Mutating a minibinder against an HTH hxlR-type protein

The target is an HTH hxlR-type domain-containing protein from Chitinophagaceae, or possibly one domain of it.

Target sequence: MYTRKIPRLYNCSLEVTMEVMGGKWKPFIICYLQQGPKRPSELLKMINGASKRVISQQLKELEDHEIVAKNVYAEVPLRTEYYLTDFGKELLPVVLMMEQWGRKYQPHLENKRTA

Starting binder: GKSIPELRAEFEKTQKKRRAELRKLYAYLGDPVGRALMDMLFDAAEEIVASTNDKDELKLKISLIVNVAEVLLEKARRAVAAKKAAQ

Modelled complex:
């Protein structure tokens, strides 16, 4: 006698979301890239507190999930720019709602830090 | 460059047009849940713009909000086209 389990791939759809865009800077990267293509160095300047290594790693993860893509221009030195794919653009409403909630919660968080 | 009041005024004018188009599309689709979600996103957008007082941050948020509205428009236009093709 045997019992077979077919494990669920995910516990719920939020796990998919976290797999794709889970990472402190990924919503920021998405937010800045909706303005148009950007070099990694431009993103680093726009995101206070992020290291070059972490931004590069999170760009790679977003690229692996097809949320961003890059163009490499044949120049000396090579110029690489990242941009949002069509899949990446579909995350923009999610980023907007994250921003809205963060704004509503911010006074509570600030009060805890100063209390 | 434009002042914060000028940025807000231009944003409000263009968002009013986008919202009006989306309302017509959702009316054609008969999708009250989609309409409610769209209205929630537009209301959130207005709150963010009204309370953003740094010019660089305002430009970033307006850009984000405009792109969200365009995503919604593209999806709604495709759904309407598909519904018309099925008739």

All structures and effects described here are a model's predictions, and none has been checked by experiment.

1. Would you say E57R/L64E is a gain or a loss for binding? A predicted loss against the incumbent, the best design so far, which here is the starting binder. The binder's L64, on helix 3, lies among the target's C31, Q34, L92, V95 and L96, and its E57 sits near the like-charged target E99. The variant cannot be placed reliably. Arginine might relieve the repulsion, but burying glutamate in a largely hydrophobic patch probably costs more.

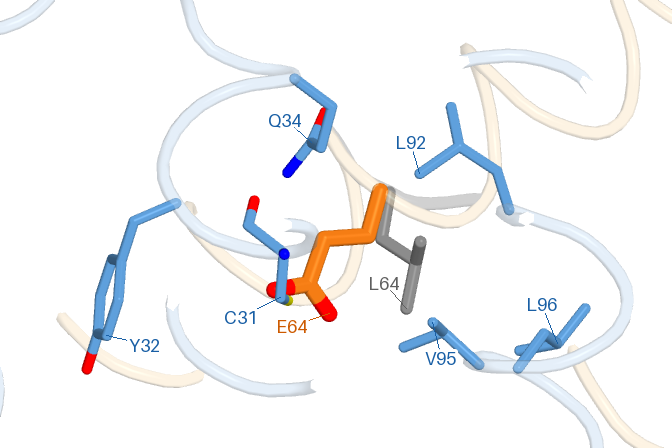
L64E laid onto the earlier design's pose near the target's C31, L92, V95 and L96, with the old side chain gray, the new one orange and target residues blue. In every panel, a dashed line is a polar contact in that particular model; the description keeps to bonds found in a majority of the models.

2. Does L41F/V68L tend to improve or spoil binding? It is predicted to spoil it. The binder's L41, on helix 2, rests against the target's P93 and M97, while V68, on helix 3, meets the target's L92, P93 and L96. The model finds no dependable arrangement for the variant. Both replacements are hydrophobic but larger, so crowding around P93 is a plausible cause.

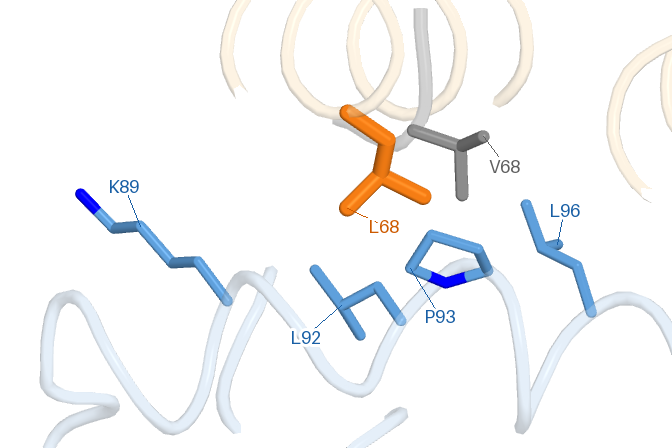
V68L beside the target's K89, L92, P93 and L96.

3. Can you explain what L60E does to binding? It impairs binding, by the model's estimate. The binder's L60, on helix 3, lies against the target's C31, Y32 and Q35, and changing it alone leaves the docking uncertain. A cysteine and an aromatic ring suit a hydrophobic partner, whereas glutamate would probably shed water there with no positive charge to compensate.

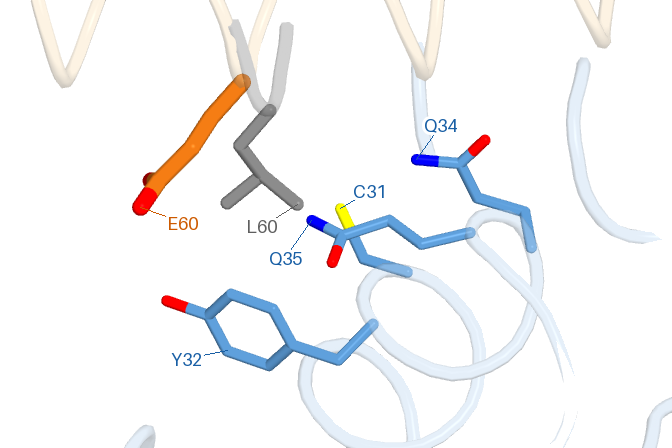
L60E beside the target's C31, Y32, Q34 and Q35.

4. Does L64K/N67T reduce affinity for the target? Yes, predicted affinity falls. The binder's N67, on helix 3, hydrogen-bonds to the target's Q34, including its backbone, and the shorter threonine may not reach. Lysine again puts a charge in place of the binder's L64. No trustworthy complex emerges. Both charges have now fared poorly at 64, which suggests a hydrophobic preference, though neither was tried alone.

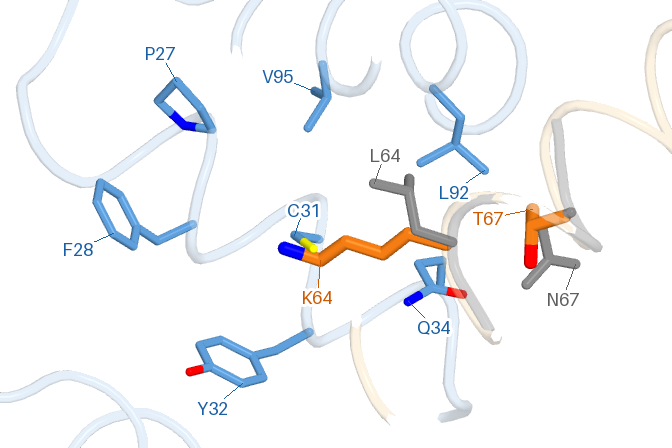
L64K/N67T laid onto the earlier design's pose, near the target's C31, Q34, L92 and V95.

5. Is L41F/A44L a good idea or a bad one for binding? The model expects binding to drop. On the binder's helix 2, A44 sits against the target's Q100, a turn along from L41 and its contacts with the target's P93 and M97. The variant has no clear placement. Extra bulk may hold the helix off the target, although L41F, common to this trial and trial 2, could account for both results.

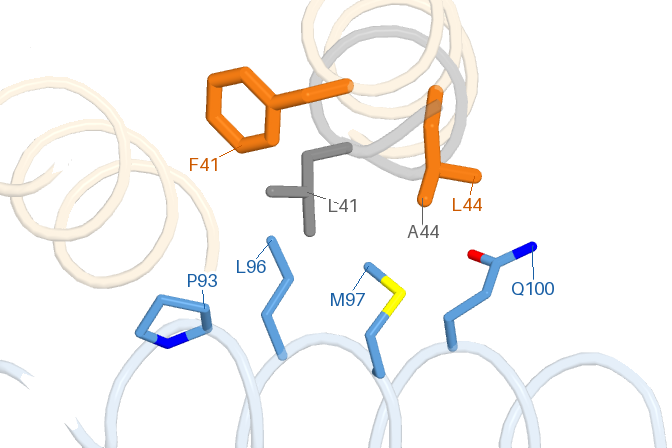
L41F/A44L beside the target's P93, L96, M97 and Q100.

6. In your view, is E47Q/I48K a gain or a loss? Seemingly a loss in predicted binding. Both positions are on the binder's helix 2, where E47 only grazes the target's Q100 and K104, but I48 nestles among its L96, E99, Q100 and R103. The model cannot settle on a complex. Losing isoleucine's branched hydrocarbon may be the main cost, and both mutations add net positive charge near the target's R103 and K104.

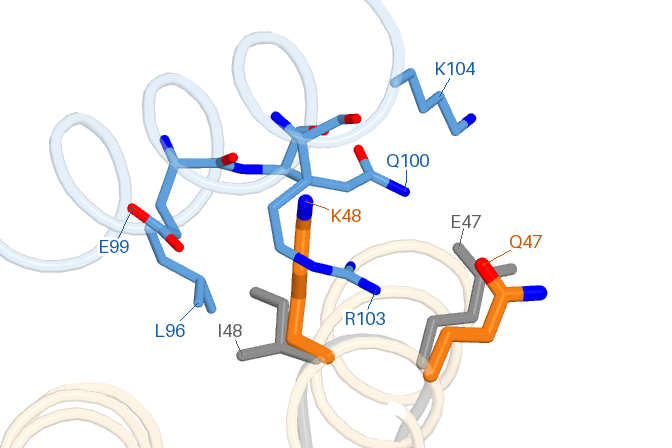
E47Q/I48K laid onto the earlier design's pose, near the target's L96, E99, Q100, R103 and K104.

7. Could you tell me whether A44Y/I48Q improves or spoils binding? It tends to spoil it in the prediction. The binder's A44 and I48 both touch the target's Q100, and with both replaced the binding geometry is unresolved. Tyrosine may be too large for alanine's place, and glutamine too polar to cover the target's L96 as isoleucine does. Either could be responsible.

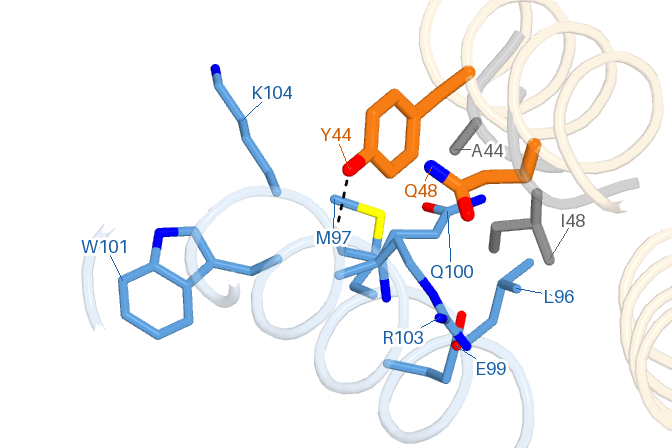
A44Y/I48Q beside the target's L96, M97, Q100 and R103.

8. What does T52V/V68T do to binding? It enhances predicted binding, and the variant becomes the incumbent. In a binder loop, T52 has no lasting contact, whereas V52 brushes the target's R103. The binder's T68, shaped much like valine, keeps the contacts with the target's L92, P93 and L96. Elsewhere, the binder's L41 reaches the target's L96, and its S51 gains a backbone hydrogen bond to the target's R103. The helices may sit more snugly, but neither mutation can be credited alone.

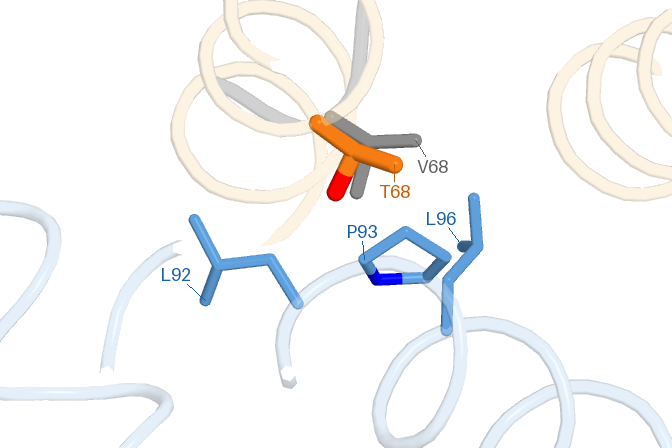
V68T beside the target's L92, P93 and L96.

9. Does I48Y/T68W lower the binder's affinity? Yes, predicted affinity falls steeply. In the incumbent, I48 lies against the target's E99, Q100 and R103, and T68 against its L92, P93 and L96. With aromatic rings at both positions, no credible docking is found. Overfilling seems likely, which would also fit the loss seen when leucine occupied position 68.

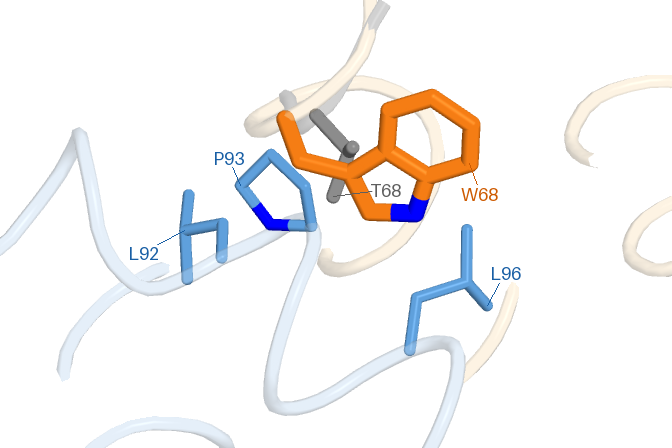
T68W laid onto the earlier design's pose, near the target's L92, P93 and L96.

10. Is R8K good or bad for binding? Neither, really: predicted binding holds about steady, and the incumbent stays. Position 8, on the binder's helix 1, makes no persistent contact with the target as arginine or lysine. The swap also preserves the positive charge, so there is little for the interface to respond to.

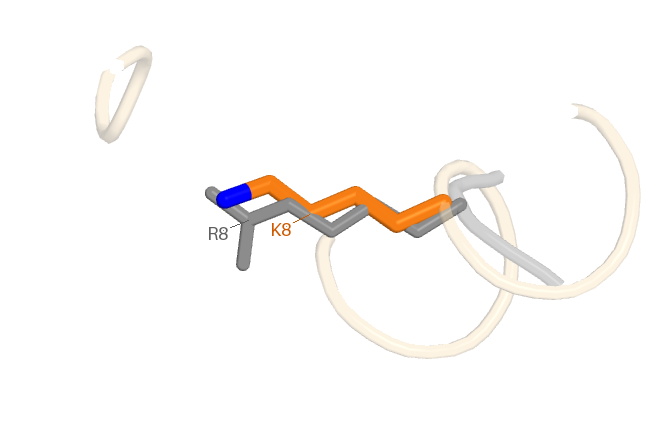
R8K, with no target residue close enough to be drawn.

11. Would you call A44V a gain or a loss? A loss, according to the model. Valine keeps the binder's contact with the target's Q100 and adds one with M97, but its neighbors suffer. The binder's L41 loses the target's L96, E47 loses a hydrogen bond to the target's Q100, and I48 loses the target's R103. The binder's K61 also comes near that like-charged arginine. Even a little extra bulk at 44 appears to shift helix 2, in keeping with the leucine and tyrosine variants.

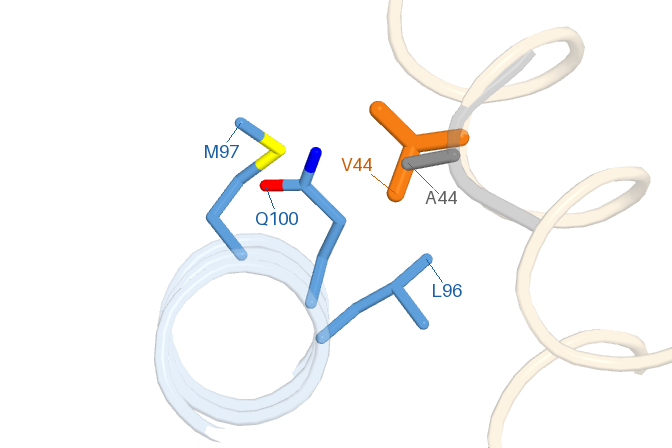
A44V beside the target's L96, M97 and Q100.

12. Does A44L/L60K improve binding or spoil it? It is expected to spoil it badly. The binder's small A44, against the target's Q100, is enlarged, while its L60, against the target's C31, Y32 and Q35, becomes charged. The model gives no reliable complex. Each mutation echoes a single change that already lost ground, A44V or L60E, so both may contribute.

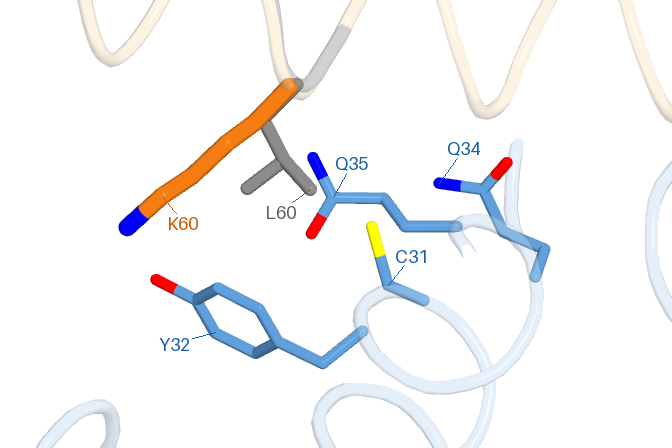
L60K laid onto the earlier design's pose, near the target's C31, Y32, Q34 and Q35.

13. Can you explain how I65A affects binding? It enhances computed binding and is carried forward in a new incumbent. The binder's I65, on helix 3, touches the target's L96, and alanine gives up that contact. In exchange, the binder's A45 and I48 close onto L96, although its T68 loses that residue and its S51 loses the backbone hydrogen bond to the target's R103. Trimming the side chain probably makes room for helix 2 to settle around L96.

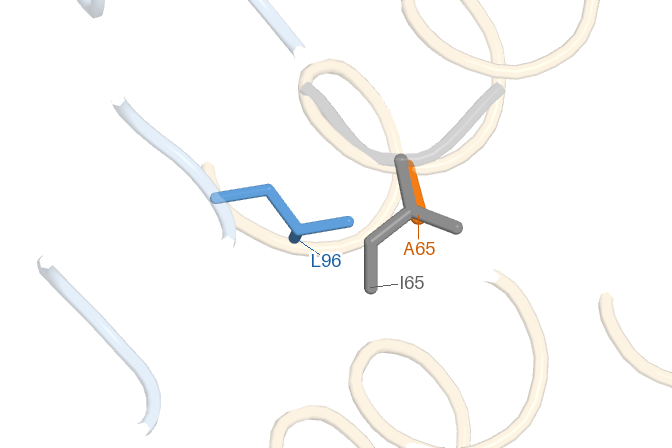
I65A beside the target's L96.

14. Does E10Q/L37E reduce affinity? No, it raises predicted affinity, and both mutations join the incumbent. Neither position 10, on the binder's helix 1, nor position 37, on helix 2, keeps in contact with the target before or after. The contacts do not explain this gain, and the two mutations' shares are unknown.

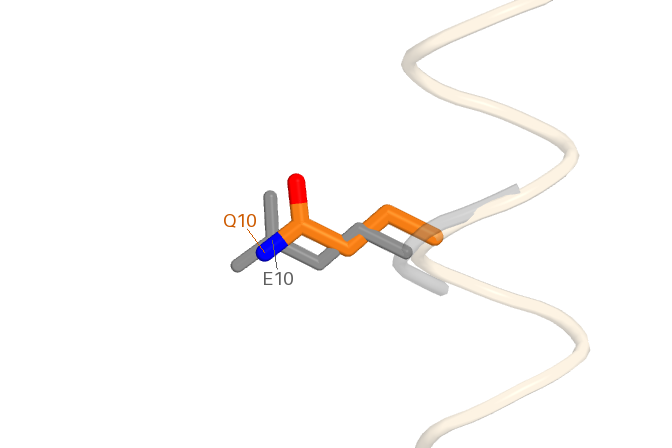
E10Q, with no target residue near enough to show.

15. Is A44P/V71A a good or a bad move for binding? Predicted binding drops sharply. The binder's P44 touches the target's M97 as well as Q100, much as valine did, but proline lacks the backbone hydrogen that a helix needs and may distort helix 2. On the binder's helix 3, V71 rests against the target's K89, which alanine scarcely reaches. A disturbed helix and thinner packing could both play a part.

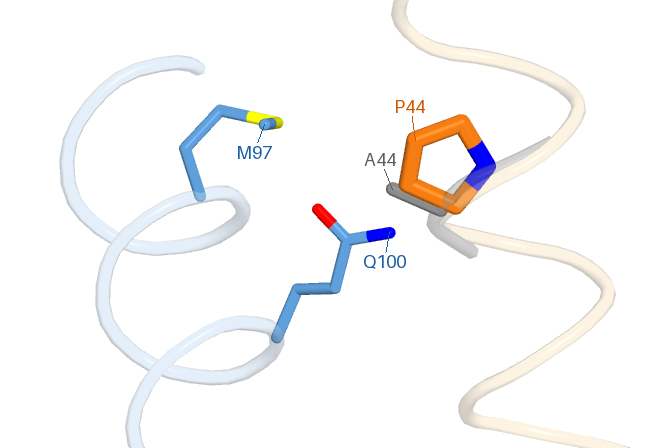
A44P beside the target's M97 and Q100.

16. Do you see N53D as a gain or a loss? Seemingly a wash in the prediction, so the incumbent is kept. Position 53 lies in a binder loop and has no sustained contact with the target in either form. Aspartate is close to asparagine in shape, and its charge apparently finds no partner across the interface.

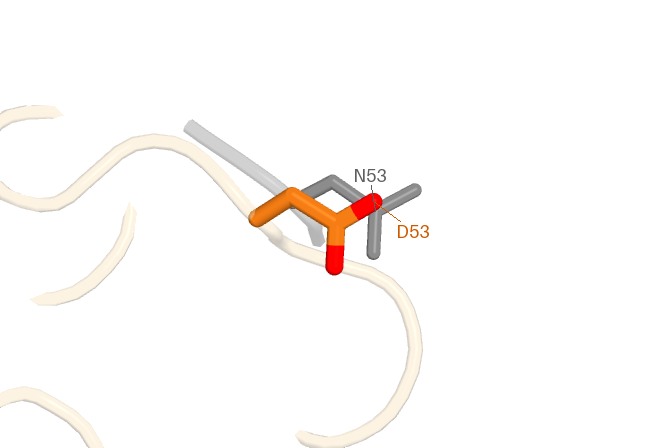
N53D, with no target residue close enough to appear.

17. Does R8K/R35A tend to help or harm binding? It seems to do neither in the model, and is not adopted. The binder's positions 8, on helix 1, and 35, on helix 2, form no regular contact with the target before or after. Since R8K alone made little difference, the long, charged side chain at 35 is probably dispensable for binding.

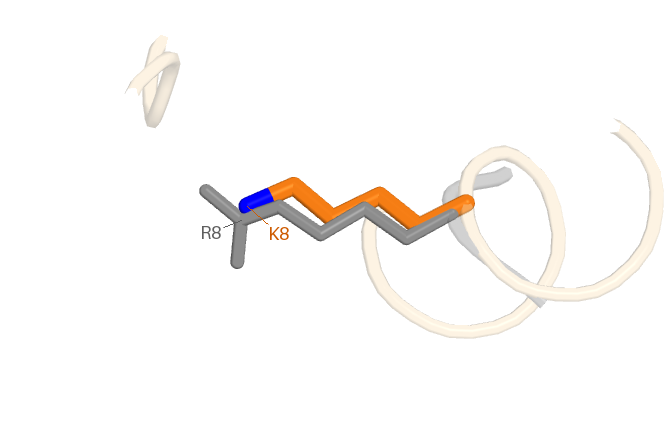
R8K, with no target residue in drawing range.

18. What does A45V/S63K do to binding? It greatly impairs predicted binding. The binder's A45, on helix 2, lies against the target's L96, and its S63, on helix 3, hydrogen-bonds to the target's Q34. The variant cannot be docked with any certainty. Valine may crowd the space around L96, and lysine is probably too long to reproduce serine's short-range bond, but the effects are not separated.

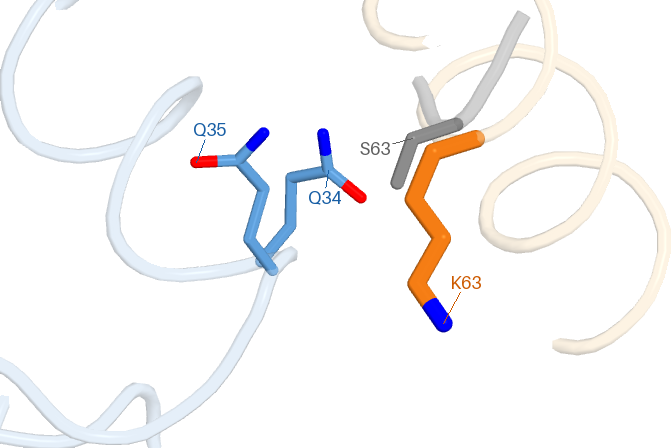
S63K beside the target's Q34 and Q35.

The best design overall is the incumbent from trial 14, carrying E10Q/L37E/T52V/I65A/V68T. Its predicted binding is far better than the starting binder's, and its interface is modelled with confidence.

Final binder: GKSIPELRAQFEKTQKKRRAELRKLYAYLGDPVGRAEMDMLFDAAEEIVASVNDKDELKLKISLAVNTAEVLLEKARRAVAAKKAAQ

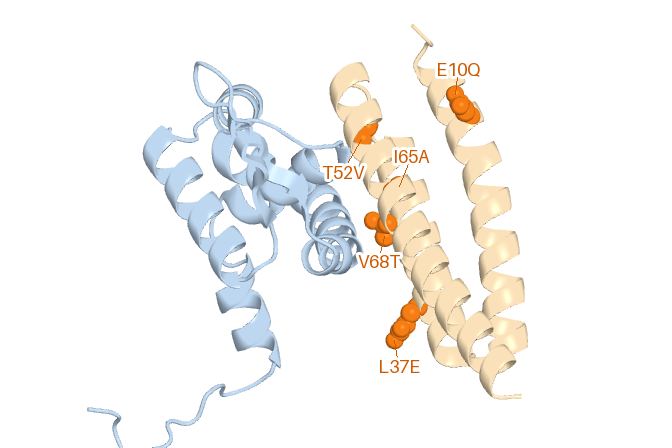
The whole final complex, with the target pale blue, the binder pale orange and side chains that differ from the start as orange spheres.

What does this target want from a binder? The predictions favor aliphatic side chains on helices 2 and 3 fitted closely around the target's L96. The binder's L41, I48 and L64 all meet that residue, while its L60 covers the target's C31 and Y32 and its V71 leans on the target's K89. Small side chains complete the fit: alanine at binder positions 44, 45 and 65, and a compact residue such as threonine at 68, against the target's L92 and P93.

Around this core, the modelled interface keeps polar partners. The binder's S63 and N67 hydrogen-bond to the target's Q34, and its S51 to the target's R103. The binder's E47 bonds with the target's Q100 and forms a salt bridge with K104, while its E57 and K61 pair with the target's R103 and E99, respectively.

The predictions argue against charges at binder positions 60 and 64, polar or aromatic replacements at 48, proline at 44, and added bulk at 41, 44, 45 or 68. The warnings about charge at 60 and bulk at 44 are the firmest because single mutations support them, while the rest come from paired changes. Binder positions 8, 35 and 53 appear tolerant of the changes tried.